# Refining a minibinder against DNA topoisomerase 3

The starting design was a 94-residue minibinder of four helices, modelled against a Bacteroidota DNA topoisomerase 3 sequence that may represent a single domain. All structures and outcomes here were computed, and none was tested by experiment.

Target: MKTVIIAEKPSVAREIASVVGATNKEDGFLHGNNYMVTWALGHLIQLAMPEEYGFAGFIRENLPIIPEVFKLIPRQVRDGKEYKPDGGALRQLKIIKHVFDSCDRIIVATDAGREGELIFRYIYP

Starting design: SGLSEEEREAALKRFQKAARENHEEVDKLILQAFIYLMAVRVEMRRTGKPDIEAMREAVARYVRMKIREELPHLSEEEQDYIVALITNEVMKLA

Folding the sequences together gives this model.
């Protein structure tokens, strides 16, 4: 049985990984002792405003429902006067999807207030 | 369902303004909703009862809780509209 733990940031993930014995380092996660510990960089996904709809392959003709007013896109970073997907965010999103698809159990260890570790642990015993 | 097109547009503009002004909190909300969707999908896979509408309802319930906390100035009908929009977009990420 493999348990995935997702933390809000890499430093918290490293602390958790130490506690659970997930000491083997890989790109974008730590593993060991039947745990995989990964992290959400706090800005992996962002809300696209109308002025950003040209990024990440979105185009208006692909919008099936009215009104089409915002989209979710990978984190963007400024490169001069244009925006490009954050390559680190793209890689981390792929890693998160991979570890979630390969696990039997998930523990959500984000520090988003009182919805943190305990609430999500009760949802997924 | 109780909102005119004009009311829906006004609610959306208020949400977009709040998102621009509080982008960290909105981005966190979105990321948590995506993480929650992925976790619900794993649980349904374990139980052998995958159901897209049940996943959508679970995500919508989570998003509603967060919208109530982050955007309390919206009316109930405005919140429901925004929740539906966010939930639809989160479902597309999976």
């Amino acid at each position: 049985m493999k348990t995935v733990i997702i933390a809000e940031k890499p430093s918290v993930a490293r602390e958790i990984a130490s506690v659970v014995g997930a000491t083997n380092k890989e790109d974008g996660f730590l593993h060991g002792n039947n745990y995989m510990v990964t992290w959400a960089l706090g800005h992996l996904i962002q809300l696209a405003m109308p002025e950003e709809y040209g990024f990440a392959g979105f185009i208006r003709e692909n919008l099936p429902i009215i009104p089409e007013v915002f989209k979710l896109i990978p984190r963007q970073v400024r490169d001069g006067k244009e925006y490009k997907p954050d390559g680190g965010a793209l890689r981390q999103l792929k890693i998160i999807k991979h570890v979630f698809d390969s696990c039997d159990r998930i523990i959500v260890a984000t520090d988003a207030g009182r919805e943190g570790e305990l609430i999500f642990r009760y949802i997924y015993p | 369902s109780g909102l005119s097109e004009e009311e829906r547009e006004a609610a959306l503009k208020r949400f977009q303004k709040a998102a621009r002004e509080n982008h960290e909190e909105v981005d966190k909300l979105i990321l948590q909703a995506f993480i929650y969707l992925m976790a619900v999908r794993v649980e349904m896979r374990r139980t052998g009862k995958p159901d897209i509408e049940a996943m959508r309802e679970a995500v919508a319930r989570y998003v509603r809780m967060k919208i109530r906390e982050e955007l309390p100035h919206l009316s109930e009908e405005e919140q429901d509209y925004i929740v539906a929009l966010i939930t639809n977009e989160v479902m597309k990420l999976a």

The binder's helix 2 ran through the middle of the interface, laying Leu31, Phe34, Ile35 and Met38 against a mostly nonpolar target surface. Helices 1 and 4 gathered around the target's Phe70, while helix 3 made salt bridges to its Arg114 and Glu115. Each new design was made from, and compared with, the best so far, called the incumbent.

## 1. L31D and L85E

The design with L31D and L85E scored far above the start and became the incumbent. In the binder's helix 2, Leu31 had packed against the target's Ala40 and Leu44. Asp31 instead hydrogen-bonded to the target backbone from Gly42 through Ile45. A carboxylate can accept hydrogen bonds from a loop's amide groups, which a leucine side chain cannot. In helix 4, Glu85 rested on the target's Phe70, as leucine had. The new bonds offered a plausible explanation, but this design could not divide the credit between its substitutions.

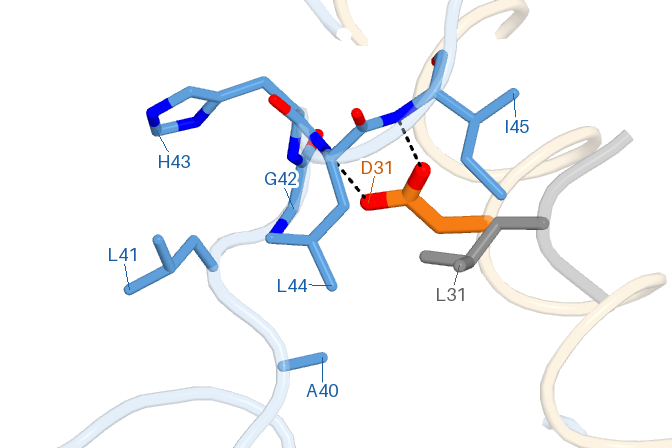
L31D beside target residues Ala40 to Ile45, with the old side chain gray, the new one orange and the target's residues blue. These views use one predicted model apiece and draw its polar contacts as dashes; only those that persist from model to model count as bonds in the text.

## 2. Q16R, H23K, Q32D and E89G

Together, Q16R, H23K, Q32D and E89G were predicted to be helpful, and all four were carried forward. In helix 1, Arg16 kept glutamine's packing on the target's Leu47, Met49 and Pro50 and its bond to the Ala48 backbone. It gave up a bond to the target's Tyr53 but reached the Val69 backbone and formed a salt bridge with Glu68, as suits a long, positive side chain.

The binder's Lys23 only grazed the target. Asp32 lost a bond to the target's Ala112 backbone and sat near the like-charged Glu115, while Gly89 shed most of glutamate's contact with the target's Lys71 and Leu72. Arg16 looked the likeliest contributor, though it was not tested alone.

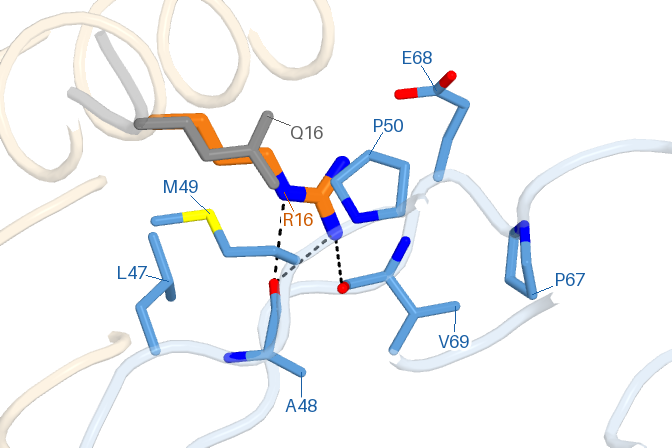
Q16R with the target's Leu47 to Pro50 and Pro67 to Val69.

## 3. M65H

M65H was predicted to be harmless, scoring about level with the incumbent, which stayed in place. Met65 in helix 3 had packed against the target's Glu115, whereas histidine hardly reached it. The binder's Tyr62 also lost its hydrogen bond to that glutamate, suggesting that neither contact was decisive in this design.

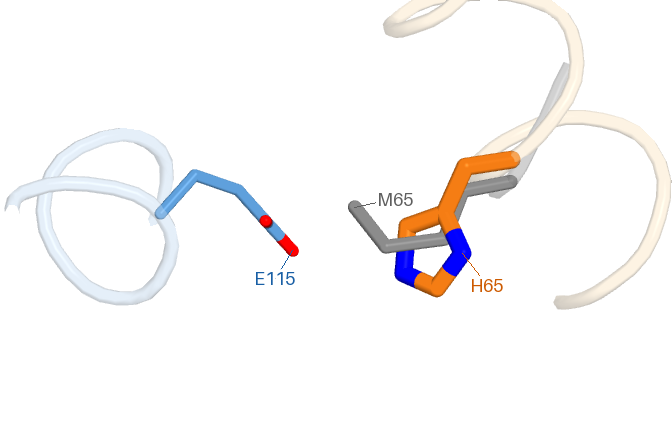
M65H beside the target's Glu115.

## 4. R45M and E85M

Combining R45M with E85M was predicted to be very harmful. The binder's Arg45 had hydrogen-bonded to the backbone of the target's Phe100 and Cys103, where a helix gives way to a loop. Methionine cannot donate such bonds and found no lasting contact. Met85 packed on the target's Leu47 as well as Phe70, but the pose shifted and the binder's Phe15 lost both residues. Either substitution could have been responsible.

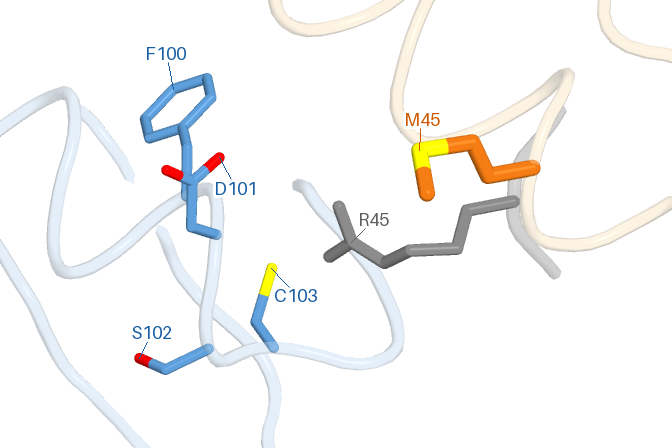
R45M with target residues Phe100 to Cys103.

## 5. R20H, I30Y, A39L and K66Y

A design carrying R20H, I30Y, A39L and K66Y scored far below the incumbent. The larger Tyr30 and Leu39 in helix 2 added packing on the target's Leu47 and Phe120, respectively. However, His20 and Tyr66 made no stable contact, where arginine and lysine had formed salt bridges to the target's Glu51 and Glu115. The extra packing may have been poor compensation for those charge pairs, although the added bulk could itself have been costly.

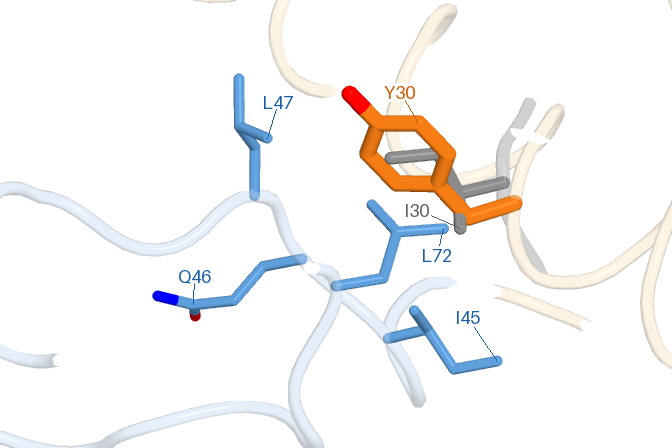
I30Y with the target's Ile45, Gln46, Leu47 and Leu72.

## 6. D32S and I35T

D32S with I35T was predicted to do great harm. Both shrank side chains in helix 2. Ser32 kept only a faint contact with the target's Ala112, and Thr35 merely brushed Ile6, on which isoleucine had packed. Threonine brings a hydroxyl and less bulk to this nonpolar patch, a plausible cost, though its effect was not separated from the serine's.

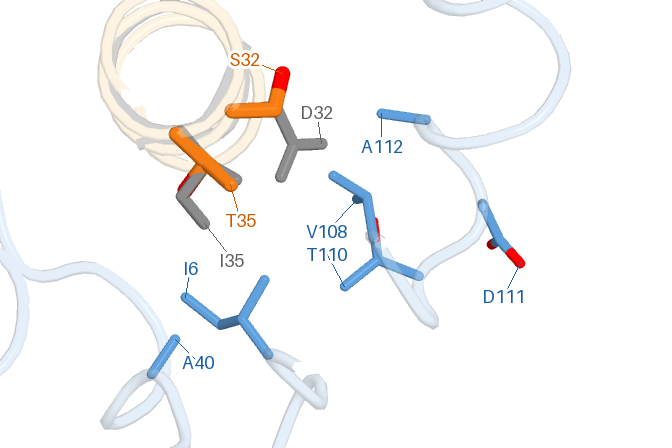
I35T and D32S near the target's Ile6, Ala40, Val108 and Thr110 to Ala112.

## 7. D31E and I82L

With D31E and I82L, the design scored far below the incumbent. Glu31 bonded to the target backbone from Leu41 through Leu44, where aspartate had reached His43 through Ile45. In helix 4, Leu82 lost the packing that isoleucine had made on the target's Phe70, and the binder's Arg16 lost its hold on the target's Leu47 and Ala48. The pair alone could not show which substitution was costly.

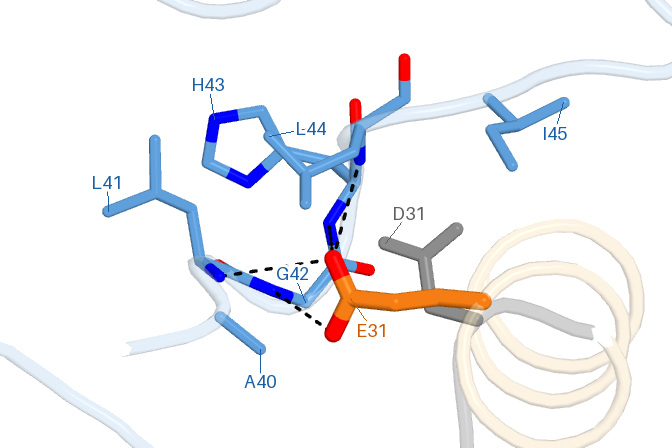
D31E, from the design that also carried I82L, beside the target's Ala40 to Ile45.

## 8. D31E

On its own, D31E was predicted to be helpful, and this design became the incumbent. Glu31 again bonded to the target backbone from Leu41 through Leu44 and packed on Ala40, while the binder's Lys28 gained a backbone-to-backbone bond with the target's Gly42. The extra methylene probably let the carboxylate settle better into the loop. This also implicated I82L in the previous result: even isomers can differ in fit.

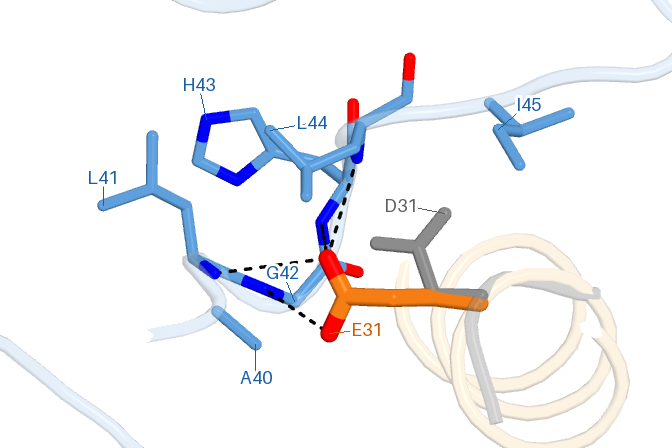
D31E as a single substitution, with the target's Ala40 to Ile45.

## 9. I35Y

I35Y scored far below the new incumbent. Tyrosine kept isoleucine's packing on the target's Ile6 and Val108 and added Phe100 and Thr110. Yet the binder's Lys28 lost its bond to the target's Gly42, and Arg16 its bond to Ala48. The ring may have been too large to let helix 2 seat properly. Taken with the threonine design, this suggested a site suited to a medium-sized, nonpolar side chain.

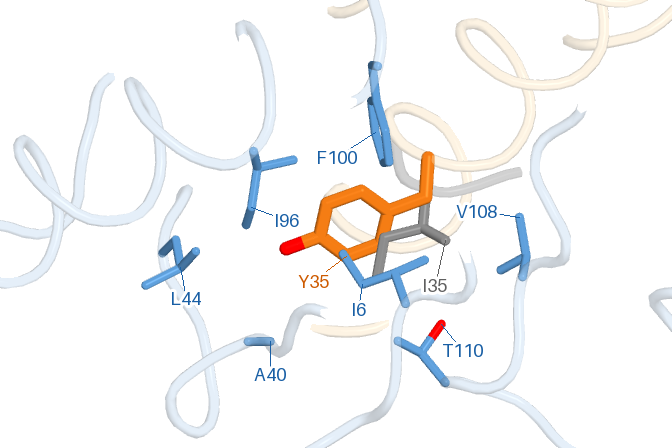
I35Y among the target's Ile6, Ala40, Leu44, Ile96, Phe100, Val108 and Thr110.

## 10. D27V

The single substitution D27V was predicted to be very harmful. Valine packed on the target's His43 just as aspartate had, so the local contacts did not explain the result. Farther away, the binder's Arg16 lost the target's Leu47 and Ala48. Valine's poor fit to helices might have played a part.

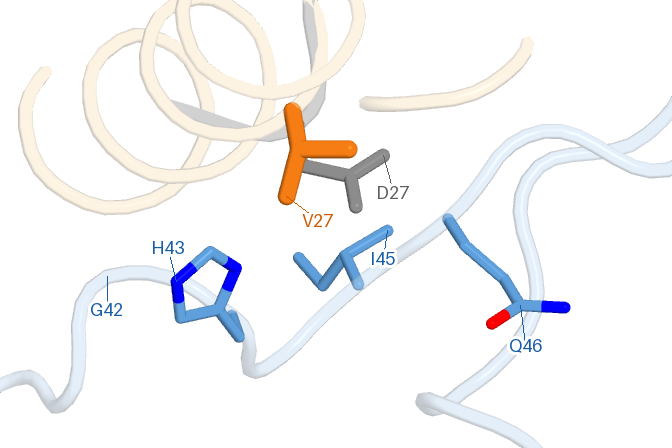
D27V with the target's Gly42, His43, Ile45 and Gln46.

## 11. E31D and E85L

E31D and E85L together scored far below the incumbent. Asp31 still bonded to the target's loop but no longer reached Leu41 or Gly42. Leu85 made only slight contact with the target's Phe70, and the binder's Ile82 lost that ring. Aspartate had already scored below glutamate at position 31, but the leucine could have added to the loss.

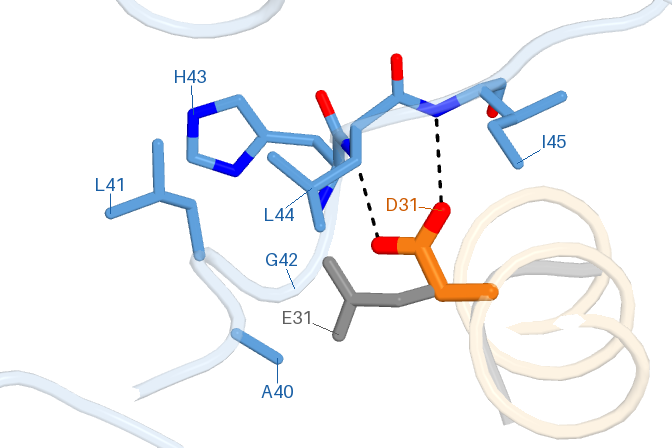
E31D beside target residues Ala40 to Ile45.

## 12. E85L

E85L alone was predicted to be very harmful. Leucine packed on the target's Phe70, as glutamate had, but the binder's Ile82 again lost the ring and Leu12 lost the target's Glu68. These contacts gave no clear reason for so large a drop. Still, the result suggested that L85E had contributed in design 1, and it fit the low score of the design containing Met85. An aromatic neighbor does not always call for a more hydrophobic partner.

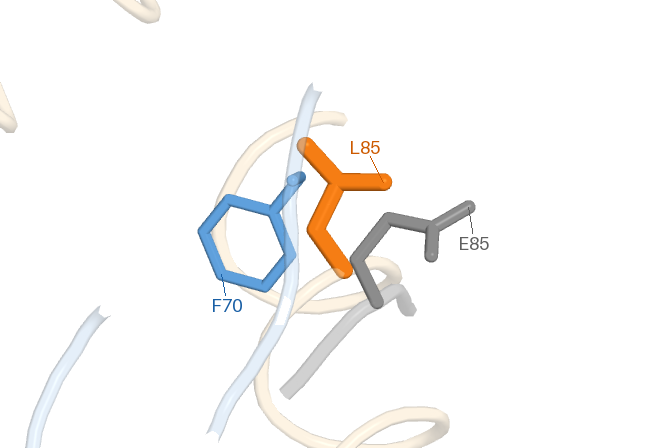
E85L beside the target's Phe70.

## 13. R16Y and R61N

Pairing R16Y with R61N put the score far below the incumbent's. Tyr16 preserved the packing on the target's Leu47, Met49 and Pro50 but lost arginine's bonds to the backbone of Ala48 and Pro67. In helix 3, the short Asn61 scarcely reached the target's Ile119 and Ile123, on which Arg61 had lain. Arginine offers both hydrogen-bond donors and a long packing surface, and either loss may have mattered.

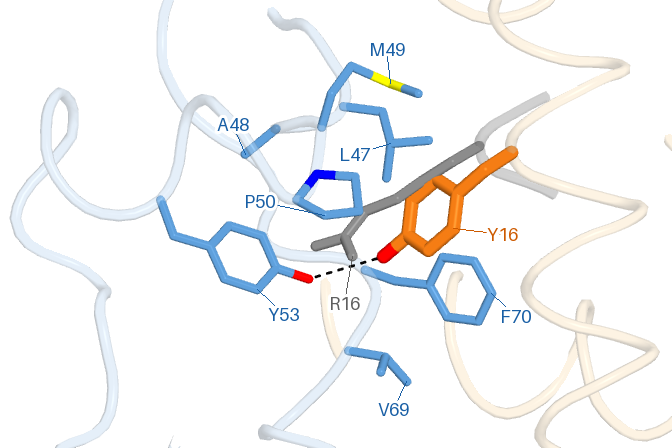
R16Y with the target's Leu47 to Pro50, Tyr53, Val69 and Phe70.

## 14. D32K, E43D, Y81F and G89H

The set D32K, E43D, Y81F and G89H was predicted to be very harmful. Lys32 formed a salt bridge with the target's Asp111, Asp43 packed on its Ile123 and Tyr124, and His89 bonded to its backbone at Pro67 and Phe70. Phe81 lost tyrosine's faint contact with that phenylalanine. Despite the gains, the pose shifted and the binder's Arg16 left the target's Leu47, Ala48 and Met49. The new contacts may have come at the expense of a better seating.

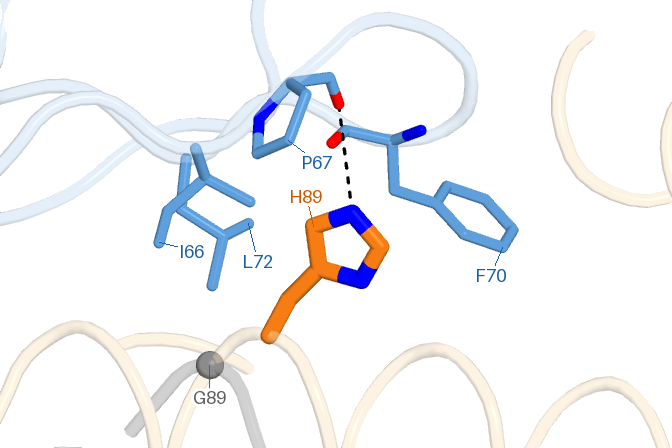
G89H with the target's Ile66, Pro67, Phe70 and Leu72.

## 15. R16N and D32N

R16N with D32N scored far below the incumbent. Asn16 hydrogen-bonded to the target's Glu68 but lost all of arginine's packing and backbone bonds, probably for lack of reach. Asn32 packed on the target's Ala112 as before. The contacts pointed toward position 16, although removing the charge at 32 could also have counted.

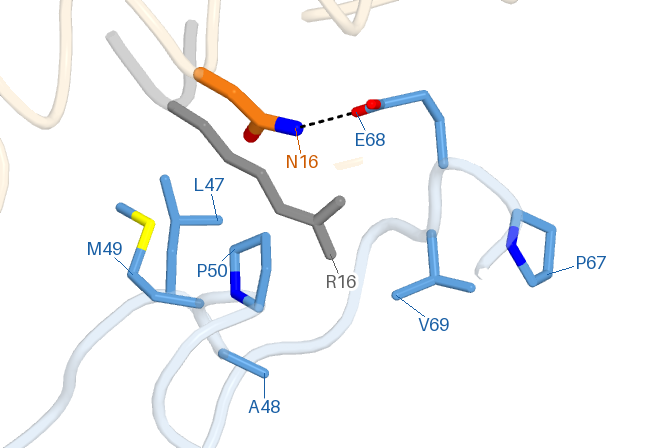
R16N with the target's Leu47 to Pro50 and Pro67 to Val69.

## 16. I30H and M65Y

I30H and M65Y were jointly predicted to be very harmful, and the complex could not be modelled reliably. In the incumbent, Ile30 packed on the target's Ile45, Gln46 and Leu72, and Met65 on its Glu115 and Ile119. A polar ring at 30 or a bulky one at 65 might have disrupted that fit, but no new contacts could be assigned.

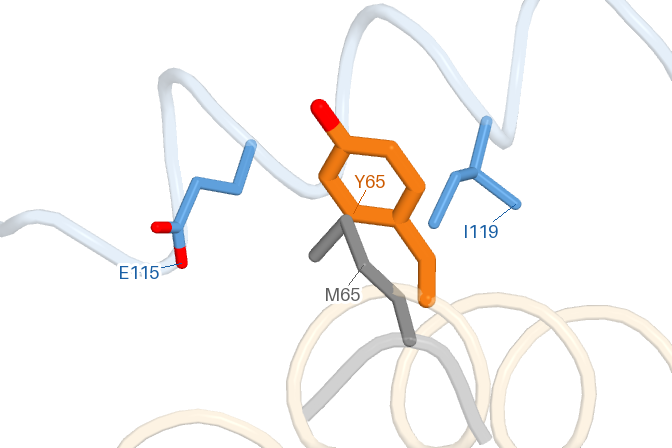
M65Y laid onto the incumbent's pose, beside the target's Glu115 and Ile119.

## 17. L12A and R16N

Shortening two side chains in helix 1, through L12A and R16N, gave a score far below the incumbent's. Ala12 kept the target's Phe70 but lost Glu68 and Val69. Asn16 only skimmed the target's Leu47 and Met49, without arginine's backbone bonds. Both changes probably loosened this helix's modelled grip.

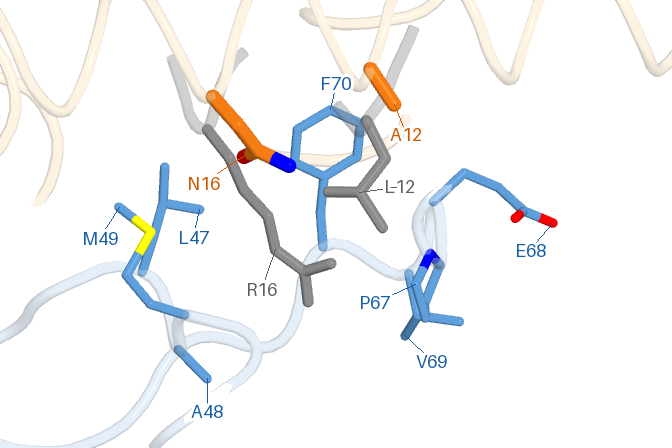
R16N and L12A with the target's Leu47 to Met49 and Pro67 to Phe70.

## 18. Y62Q and V90K

Y62Q with V90K was predicted to do great harm and left the binder's placement uncertain. Tyr62 in helix 3 had lain across the target's Ala112, Glu115, Gly116 and Ile119 and hydrogen-bonded to Glu115, offering a broad surface that glutamine lacks. Val90 had hardly touched the target, so lysine there might instead have disturbed the binder's own packing. Neither explanation could be isolated.

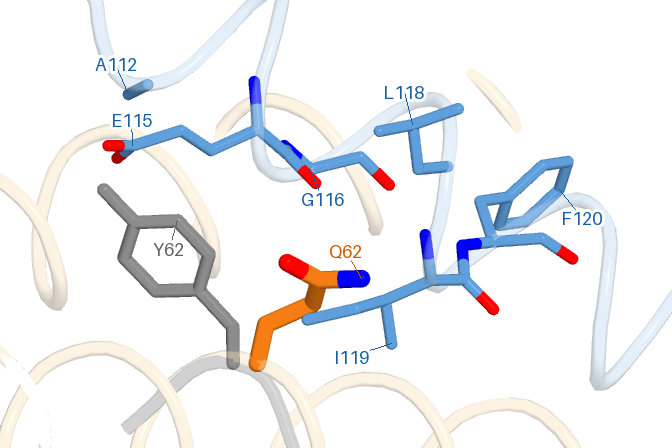
Y62Q laid onto the incumbent's pose, with the target's Ala112, Glu115, Gly116 and Leu118 to Phe120.

## The best design

Design 8 was the best overall, scoring far above the start with a confidently predicted interface. It carried Q16R, H23K, L31E, Q32D, L85E and E89G.

Final design: SGLSEEEREAALKRFRKAARENKEEVDKLIEDAFIYLMAVRVEMRRTGKPDIEAMREAVARYVRMKIREELPHLSEEEQDYIVAEITNGVMKLA

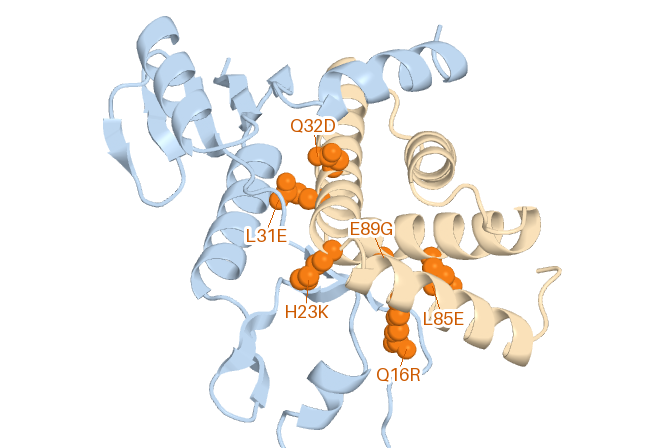
The final complex, with the target pale blue, the binder pale orange and the side chains that differ from the start as orange spheres.

## What the target wants from a binder

The predictions favored a nonpolar core with well-placed polar anchors. Single substitutions gave the clearest guidance: glutamate at binder position 31 for the backbone of the target's Leu41 to Leu44 loop, isoleucine over tyrosine at 35 against its Ile6 and Val108, glutamate over leucine at 85 beside its Phe70, and aspartate over valine at 27.

Combined substitutions gave weaker support to arginines at binder positions 16 and 45 for bonding to the target backbone, and to Arg20 and Lys66 for pairing with target glutamates. They also favored keeping the packing of the binder's Leu12, Ile30, Arg61, Tyr62 and Ile82, with Ile82 the best supported.

The predictions argued against shortening side chains that bridge to the target, adding bulk to the core, or replacing acidic residues with hydrophobic ones simply to gain packing. Extra contacts were a poor guide when established ones were lost elsewhere.